# Mutating a minibinder against a LysR transcription regulator

The target was the HTH transcription regulator LysR from Pseudomonadota, or possibly one domain of it.

Target sequence: MNEIQIRNLDLNLLLVFRVLMDEGSVNRAAEQLGRTPSAVSHALGRLRDQLGDPLLVRVGGIMQPSPRALALYQEIQPILARIERAVQPPAEFNPSKSTRIFKIAGPGLDIVATEVVRRMHREAPESGLAWQPLSKETMGQIVSGEIDIAFGNANFPLPAGLKAKALPPLKRYVFARHGHPASNDWTTESWMSWPHVVVRAPGATHGTVEERFDSLGLKRRIGLHAASWSGIGAVLNNTDMLGNFVALCLLGGAQGEDIQVFEPPEPLPDVSFRVMWKSELDGDPATRWLRNIVLATFDALIDEADRRLAASDIIKPR

Starting binder: MTKLEKLREKAYKLVEEYKQKKKELREKYGDTAEFDYEARKALNEMYDKIWDLMDEFGEFDDI

Predicted complex (target, then binder):
């Protein structure tokens, strides 16, 4: 057997072969294929003839693959999957007619949800957006397709079955009310002299800012463990607390535009976000459409945050 | 080593343990529905443990 020409190989026999390997039984394969057991056996016989190998043999009442069958199975699985996808009609997604409720998981940054839905509704006015916090179930929900997109910090590994797009690193600044006493003498000492507000899940006491403070031998007092990012601008404007955040967190919130910005006296770590989705849906038109809206939203919000910082009178440490 | 670096190291070890577990499950069950079920179960168990490390660190609100 010198050369097997693809035009002489009945490709439908490979489909039968795949199901036989999957099921290990002619009867179960026949059920799966909607064929008779005799038709499946005949197809296997034809494939044996074309490849010159027994492929599957009955030993002690069970079907045993040959070494060539095992190798063939591994090689043809992705090939057949690509062929099957290529011959399907394109999956259709028409945003203008969609009533789908898309699901996004992420930190409770209301401005992100607002801008995503605003952009969505320009093209898909009848669609909806369901927003949920990140949770223990989030990764499994992406893999199952229950959640369409998630975003969050990128400090931990991303296992198989997910794809991600990293966002540019985001710098942290120190924020306080306009006219804050620290404005007159901005140093590491004054930075540590005032209570800080943090947004944290219950029980979480760490994060990269706290870790950085520990490394510098600095201790801060937490004046508020806020439940959400909503209203953080109002907290800052109505107290003498300091916040160590990315500027994006203050967009769209109450009193967020009326906040004094300080350069941190010691460098703070950047925030590294990523947007995540199910690998198998990378080419899905609806997933791609939503993903592009989410990425465009982050681009626009980062640009807006940068413009506001550039227009700010940022107080530098002495 | 920072706390983040220690927790990341633990998380990467969990990923490697999952990869090894998946390999053992494939050897035991072959490419069957039972393998698919057991591999998904092992994946979810790994994610549960990694989530606990992320929560301990405060990953979800580290903005």
């Amino acid at each position: 057997m010198n050369e097997i020409q693809i035009r002489n190989l009945d490709l439908n026999l490979l489909l039968v072969f795949r199901v036989l390997m999957d099921e290990g039984s002619v009867n179960r394969a026949a059920e799966q294929l909607g064929r008779t057991p005799s038709a499946v056996s005949h197809a296997l016989g034809r494939l044996r003839d074309q490849l010159g190998d027994p492929l599957l043999v009955r030993v002690g009442g069970i079907m045993q693959p040959s070494p060539r069958a095992l190798a063939l199975y591994q090689e043809i699985q992705p090939i057949l999957a690509r062929i099957e996808r290529a011959v399907q009609p394109p999956a259709e997604f028409n945003p203008s007619k969609s009533t789908r409720i898309f699901k996004i998981a992420g930190p409770g940054l209301d401005i992100v949800a607002t801008e995503v839905v605003r952009r969505m509704h320009r093209e898909a006015p009848e669609s909806g957006l369901a927003w949920q916090p990140l949770s223990k179930e989030t990764m499994g929900q992406i893999v199952s397709g229950e959640i369409d997109i998630a975003f969050g910090n990128a400090n931990f590994p991303l296992p198989a079955g997910l794809k991600a797009k990293a966002l540019p690193p985001l710098k942290r600044y120190v924020f306080a009310r306009h006219g804050h006493p620290a404005s007159n003498d901005w140093t590491t000492e004054s930075w540590m002299s005032w209570p800080h507000v943090v947004v944290r899940a219950p029980g979480a006491t760490h994060g990269t800012v706290e870790e950085r403070f520990d490394s510098l031998g600095l201790k801060r007092r937490i004046g508020l463990h806020a439940a959400s990012w909503s209203g953080i601008g109002a907290v800052l404007n109505n107290t003498d607390m300091l916040g160590n955040f990315v500027a994006l967190c203050l967009l769209g919130g109450a009193q967020g535009e009326d906040i004094q910005v300080f350069e941190p006296p010691e460098p703070l770590p950047d925030v590294s976000f990523r947007v995540m989705w199910k690998s198998e849906l990378d080419g899905d038109p609806a997933t791609r459409w939503l993903r592009n809206i989410v990425l465009a939203t982050f681009d626009a919000l980062i640009d807006e945050a940068d413009r506001r910082l550039a227009a700010s009178d940022i107080i530098k440490p002495r | 080593m920072t706390k983040l670096e220690k927790l990341r190291e633990k998380a990467y070890k969990l990923v490697e343990e999952y990869k090894q577990k998946k390999k053992e499950l494939r050897e035991k069950y072959g490419d069957t529905a039972e393998f698919d079920y057991e591999a998904r179960k092992a994946l979810n168990e790994m994610y549960d443990k990694i989530w606990d490390l992320m929560d301990e660190f405060g990953e979800f609100d580290d903005i």

Every structure and outcome here was predicted by computer, and none was confirmed by experiment.

Step 1. The first mutations were T2I/E59D/D62N. Binder T2 touched target E211, E59 lay against target N153, N155 and F156, and D62 formed a salt bridge with target R172 and hydrogen bonds with T208. Predicted affinity afterwards stood far below that of the starting design, which remained the incumbent. D59 kept hydrogen bonds but lost its packing, while I2 and N62 only grazed the target. Removing the charge opposite R172 was a plausible cause, though it was not tested alone.

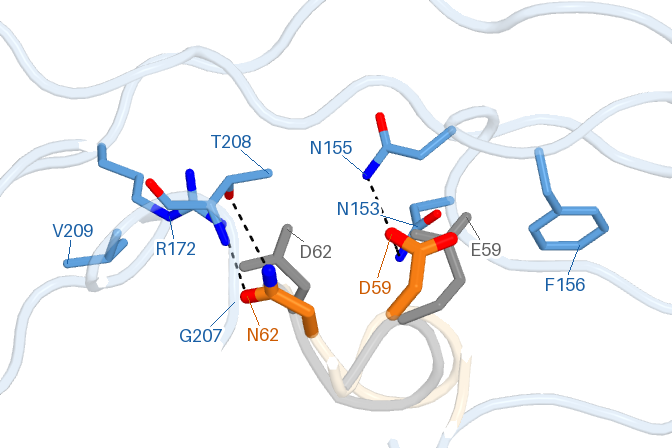
D62N and E59D near target N153, N155, R172 and T208, with old side chains gray, new ones orange and target residues blue. Throughout, dashed lines are the polar contacts of just the one model drawn; the description keeps to bonds found in a majority of the models.

Step 2. D55E/E59A/D61K changed E59 again, along with D55, which brushed target A204, and D61, which rested on target V199 and R200 and hydrogen-bonded to A201. Were these adopted, the target was expected to be held more weakly. All three new residues made only marginal contact, suggesting that the binder's C-terminal tail had lost useful attachments.

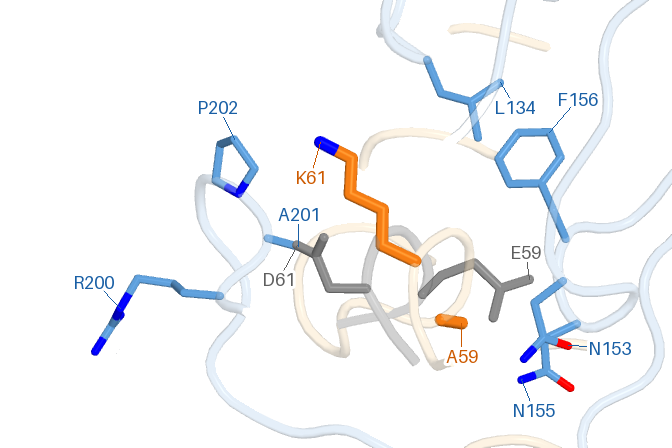
E59A and D61K near target L134, N153, N155 and R200.

Step 3. In A11I/Y12T/Y47G/F57M, the original A11 and Y12 met target P157, Y47 met target M139 and P159, and F57 met target F156, G207 and T208. With these mutations introduced, computed affinity fell sharply. The variant could not be placed reliably, leaving its contacts unknown. Losing three aromatic rings and putting glycine in a helix could both have contributed.

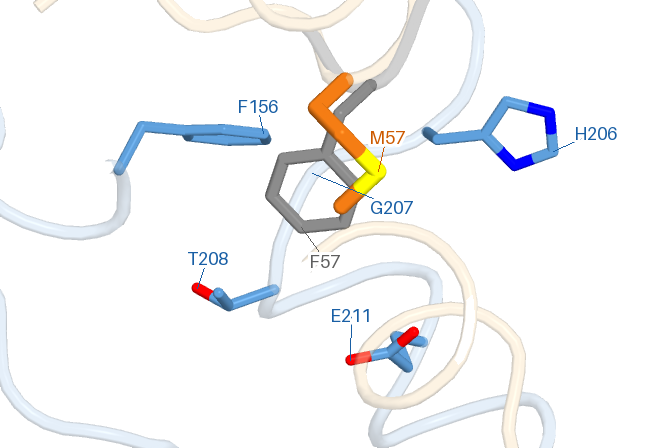
F57M, overlaid on the earlier pose, near target F156, G207 and T208.

Step 4. Next came R8Q/N44Y/Y47F. R8 touched target N155 and bonded to its backbone; on the binder's second helix, N44 had no stable partner and Y47 lay on target M139 and P159. The variant's predicted binding far outperformed the incumbent's, and all three mutations were carried forward. Q8 kept the hydrogen bond, Y44 packed against target G140 and bonded to its backbone, and F47 added target G140 and V143. Fuller coverage of this largely nonpolar patch probably helped, although no mutation could claim sole credit.

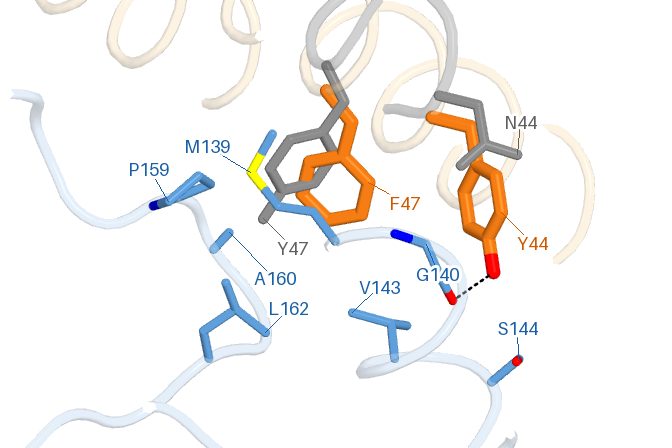
Y47F and N44Y near target M139, G140, V143 and P159.

Step 5. L7I/M54F/D61P/D62G replaced two residues touching target F156, plus the tail aspartates contacting target V199, R200 and R172. Compared with the incumbent, it produced much looser modelled binding. The binder shifted: F54 and P61 lay against F156, I7 lost steady contact, and G62 made no salt bridge. As in step 1, losing the D62 anchor was a likely contributor.

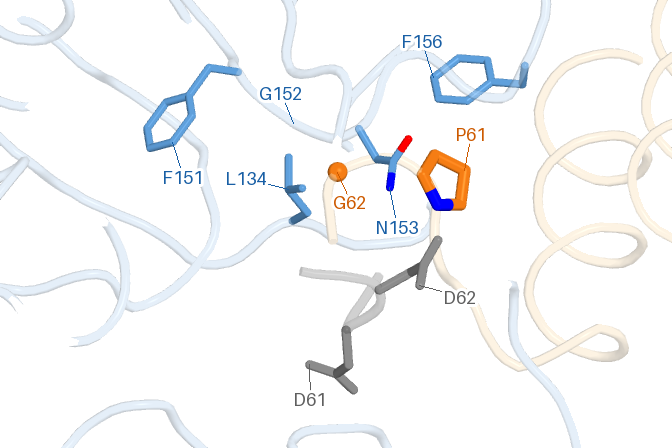
D62G and D61P near target N153 and F156, with the old binder overlaid on the new pose.

Step 6. Before M46Q/F57H/E59S/F60V, M46 touched target P159, F57 sat against target F156, G207 and T208, E59 bonded to target N153 and N155, and F60 touched target L134. Predicted affinity after the change stood above the incumbent's, so this variant took over. Q46 added a hydrogen bond to the backbone of target A160, and H57 added one to target E211 while staying on those three neighbors. S59 still bonded to N153 and N155, and V60 still reached L134. The gain may have come from adding polar bonds while preserving most of the packing.

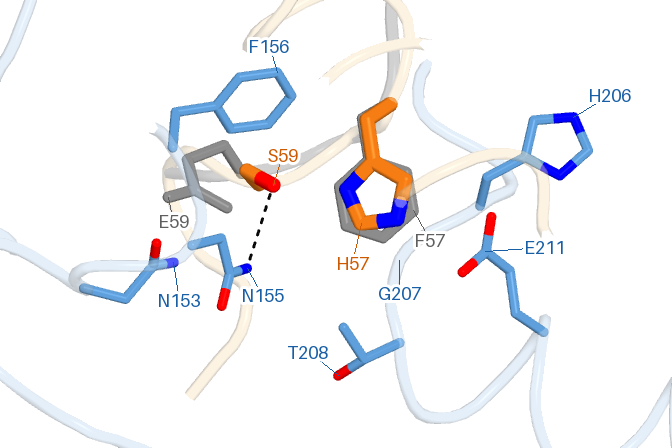
F57H and E59S near target N153, N155, F156 and E211.

Step 7. L4F/A11H/M54I/H57F altered four binder residues surrounding target F156, of which L4 and H57 also bonded to target E211. If adopted, it was predicted to hold the target far more weakly. All four replacements still touched F156, and H11 gained a bond to target P157, but F57 bonded to neither E211 nor target G207. Binder S59 also lost its bond to target N153. The added bulk on the first helix may have disturbed this network.

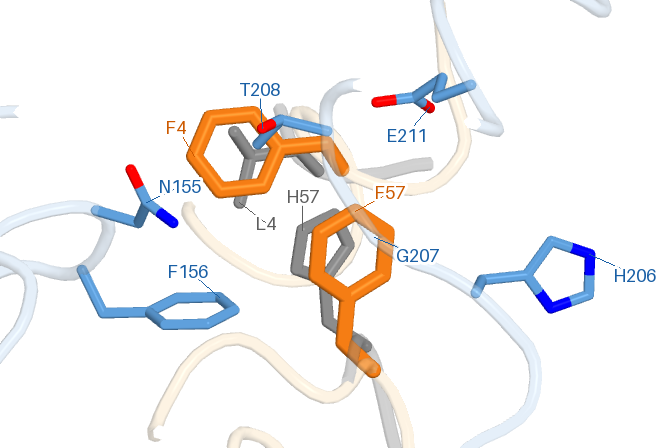
H57F and L4F near target F156, G207, T208 and E211.

Step 8. Q46R/F47N/L53E changed the second helix, where Q46 met target P159 and A160, F47 nestled among target M139, V143, P159 and L162, and L53 touched target F156. With these in place, predicted affinity dropped steeply. No trustworthy arrangement of the complex emerged. On chemical grounds, polar asparagine and charged glutamate seemed poor substitutes at two hydrophobic contacts.

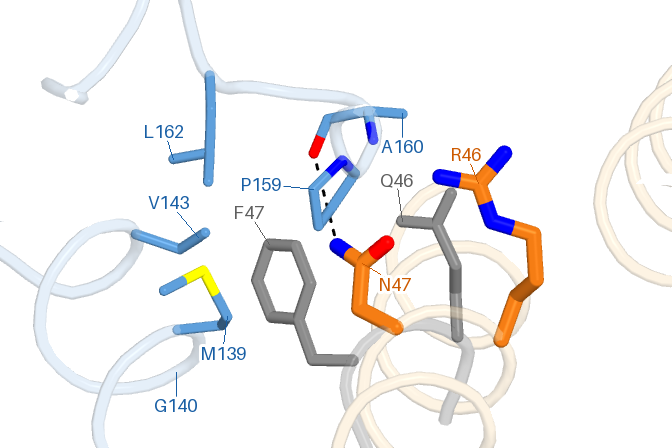
F47N and Q46R near target M139, V143, P159 and A160.

Step 9. H57L/V60P/D61F replaced the histidine bonded to target G207 and E211, the valine on target L134, and an aspartate that now only skimmed target V199 and R200. The variant's computed binding underperformed the incumbent's. F61 took over the L134 contact, but L57 and P60 hardly reached the target. The loss of packing and hydrogen bonds at position 57 was a likely cost.

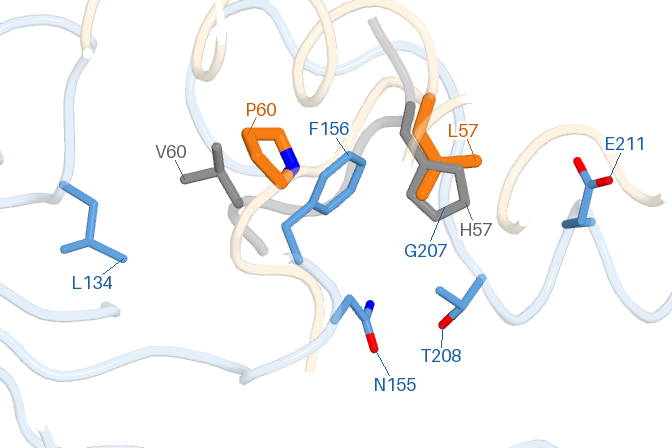
H57L and V60P near target L134, F156, G207 and E211.

Step 10. R40K/H57K/V60Y/D61L revisited those three positions and added R40, which was in faint contact with target V143. Set against the incumbent, it gave far looser predicted binding. K40 and L61 had no lasting partners, and K57 made only a backbone bond to target T205. Y60 occupied the histidine's former site at target F156, T208 and E211, while binder S59 lost its hydrogen bonds. This rearrangement of the tail apparently cost more than the tyrosine recovered.

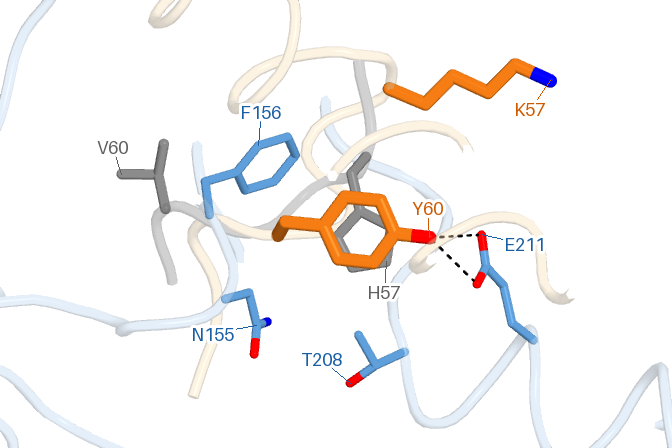
H57K and V60Y near target F156, T208 and E211, with the old binder overlaid on the new pose.

Step 11. In K3Y/A11L/Q46L, the outgoing K3 grazed target H206 and E211, A11 sat against target F156 and P157, and Q46 bonded to target A160. Modelled affinity afterwards stood far below the incumbent's. Y3 gained packing on target T208 and E211, but L46 lost the A160 bond, and the binder moved, taking its L4 and L7 off F156. Leucine at position 11, now against target N155 and F156, may have been too large for the original fit.

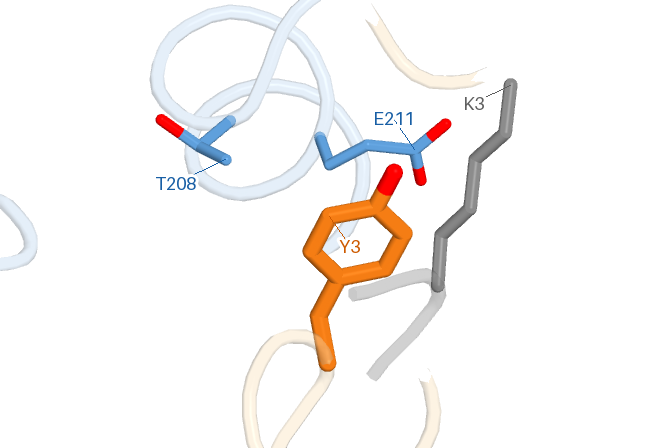
K3Y near target T208 and E211, with the old binder overlaid on the new pose.

Step 12. R40K/D48N/D61E involved D48, which touched target K136, and the lightly engaged R40 and D61, near target V143 and R200 respectively. Were it adopted, the target was expected to be held about equally tightly, and the incumbent stayed. K40 had no steady contact, N48 still touched K136, and E61 reached target P107 and hydrogen-bonded to target W229. The charge at position 48 appeared dispensable, but the contacts did not explain why the new bond brought no net gain.

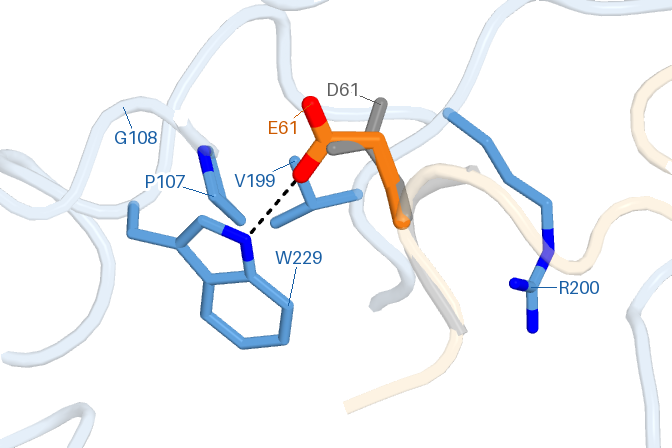
D61E near target P107, V199, R200 and W229.

Step 13. Before L4R/Q8W/V15F/H57S, L4 and H57 both contacted target F156 and E211, Q8 bonded to target N155, and V15 brushed target L158 through A160. With the mutations introduced, predicted affinity fell. R4 formed a salt bridge with E211, and W8 and F15 spread along the target loop from N155 to P159. However, S57 scarcely touched the target and binder Q46 lost its hold on P159 and A160, which probably outweighed those additions.

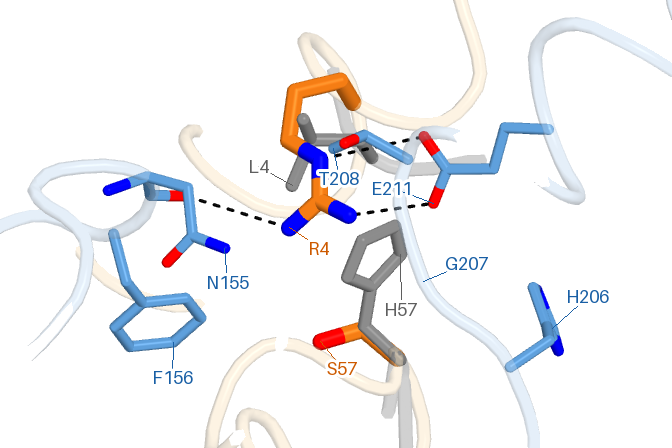
H57S and L4R near target N155, F156, G207 and E211.

Step 14. K3L/Q8V/W51S/D61K replaced the marginal K3 and D61, the Q8 bonded to target N155, and W51, which covered target L134, S135, K136 and M139. In predicted binding, the variant greatly underperformed the incumbent. Its position on the target was too uncertain to assign contacts. Exchanging a broad tryptophan ring for a small serine was the leading suspect.

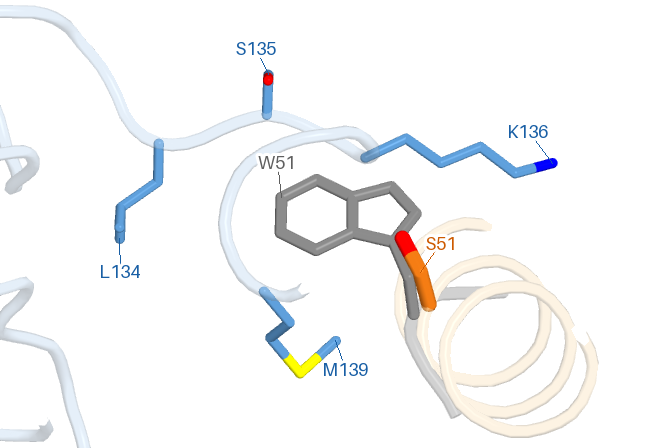
W51S, overlaid on the earlier pose, near target L134, S135, K136 and M139.

The best design combined steps 4 and 6, giving R8Q/N44Y/M46Q/Y47F/F57H/E59S/F60V, and was predicted to bind far more tightly than the start.

Final binder: MTKLEKLQEKAYKLVEEYKQKKKELREKYGDTAEFDYEARKALYEQFDKIWDLMDEHGSVDDI

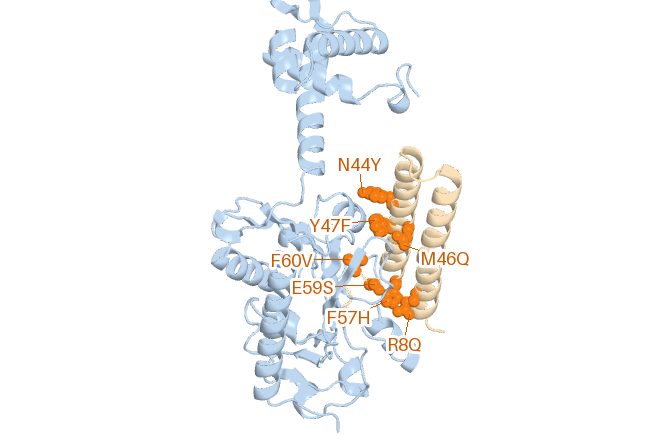
The final complex, with the target pale blue, the binder pale orange and side chains that differ from the start as orange spheres.

Because mutations always came in groups, the preferences at individual positions are inferences. The predictions favored a hydrophobic center: binder F47 in the target's M139, V143 and P159 patch, W51 across target L134 to K136, and L4, L7, L53, M54 and a small A11 around target F156. At the edges, they favored binder side chains that both packed and hydrogen-bonded, namely Y44 at target G140, Q46 at target A160 and H57 at target E211. In the tail, the favored design placed S59 at target N153 and N155, an acidic D62 opposite target R172, and a nonpolar I63 against target W229 and F273.

The predictions argued against small or polar replacements at binder positions 47 and 51, extra bulk at 11, removing the charge at 62, and giving up Q46 or H57. New contacts elsewhere did not rescue predicted affinity when those anchors were lost.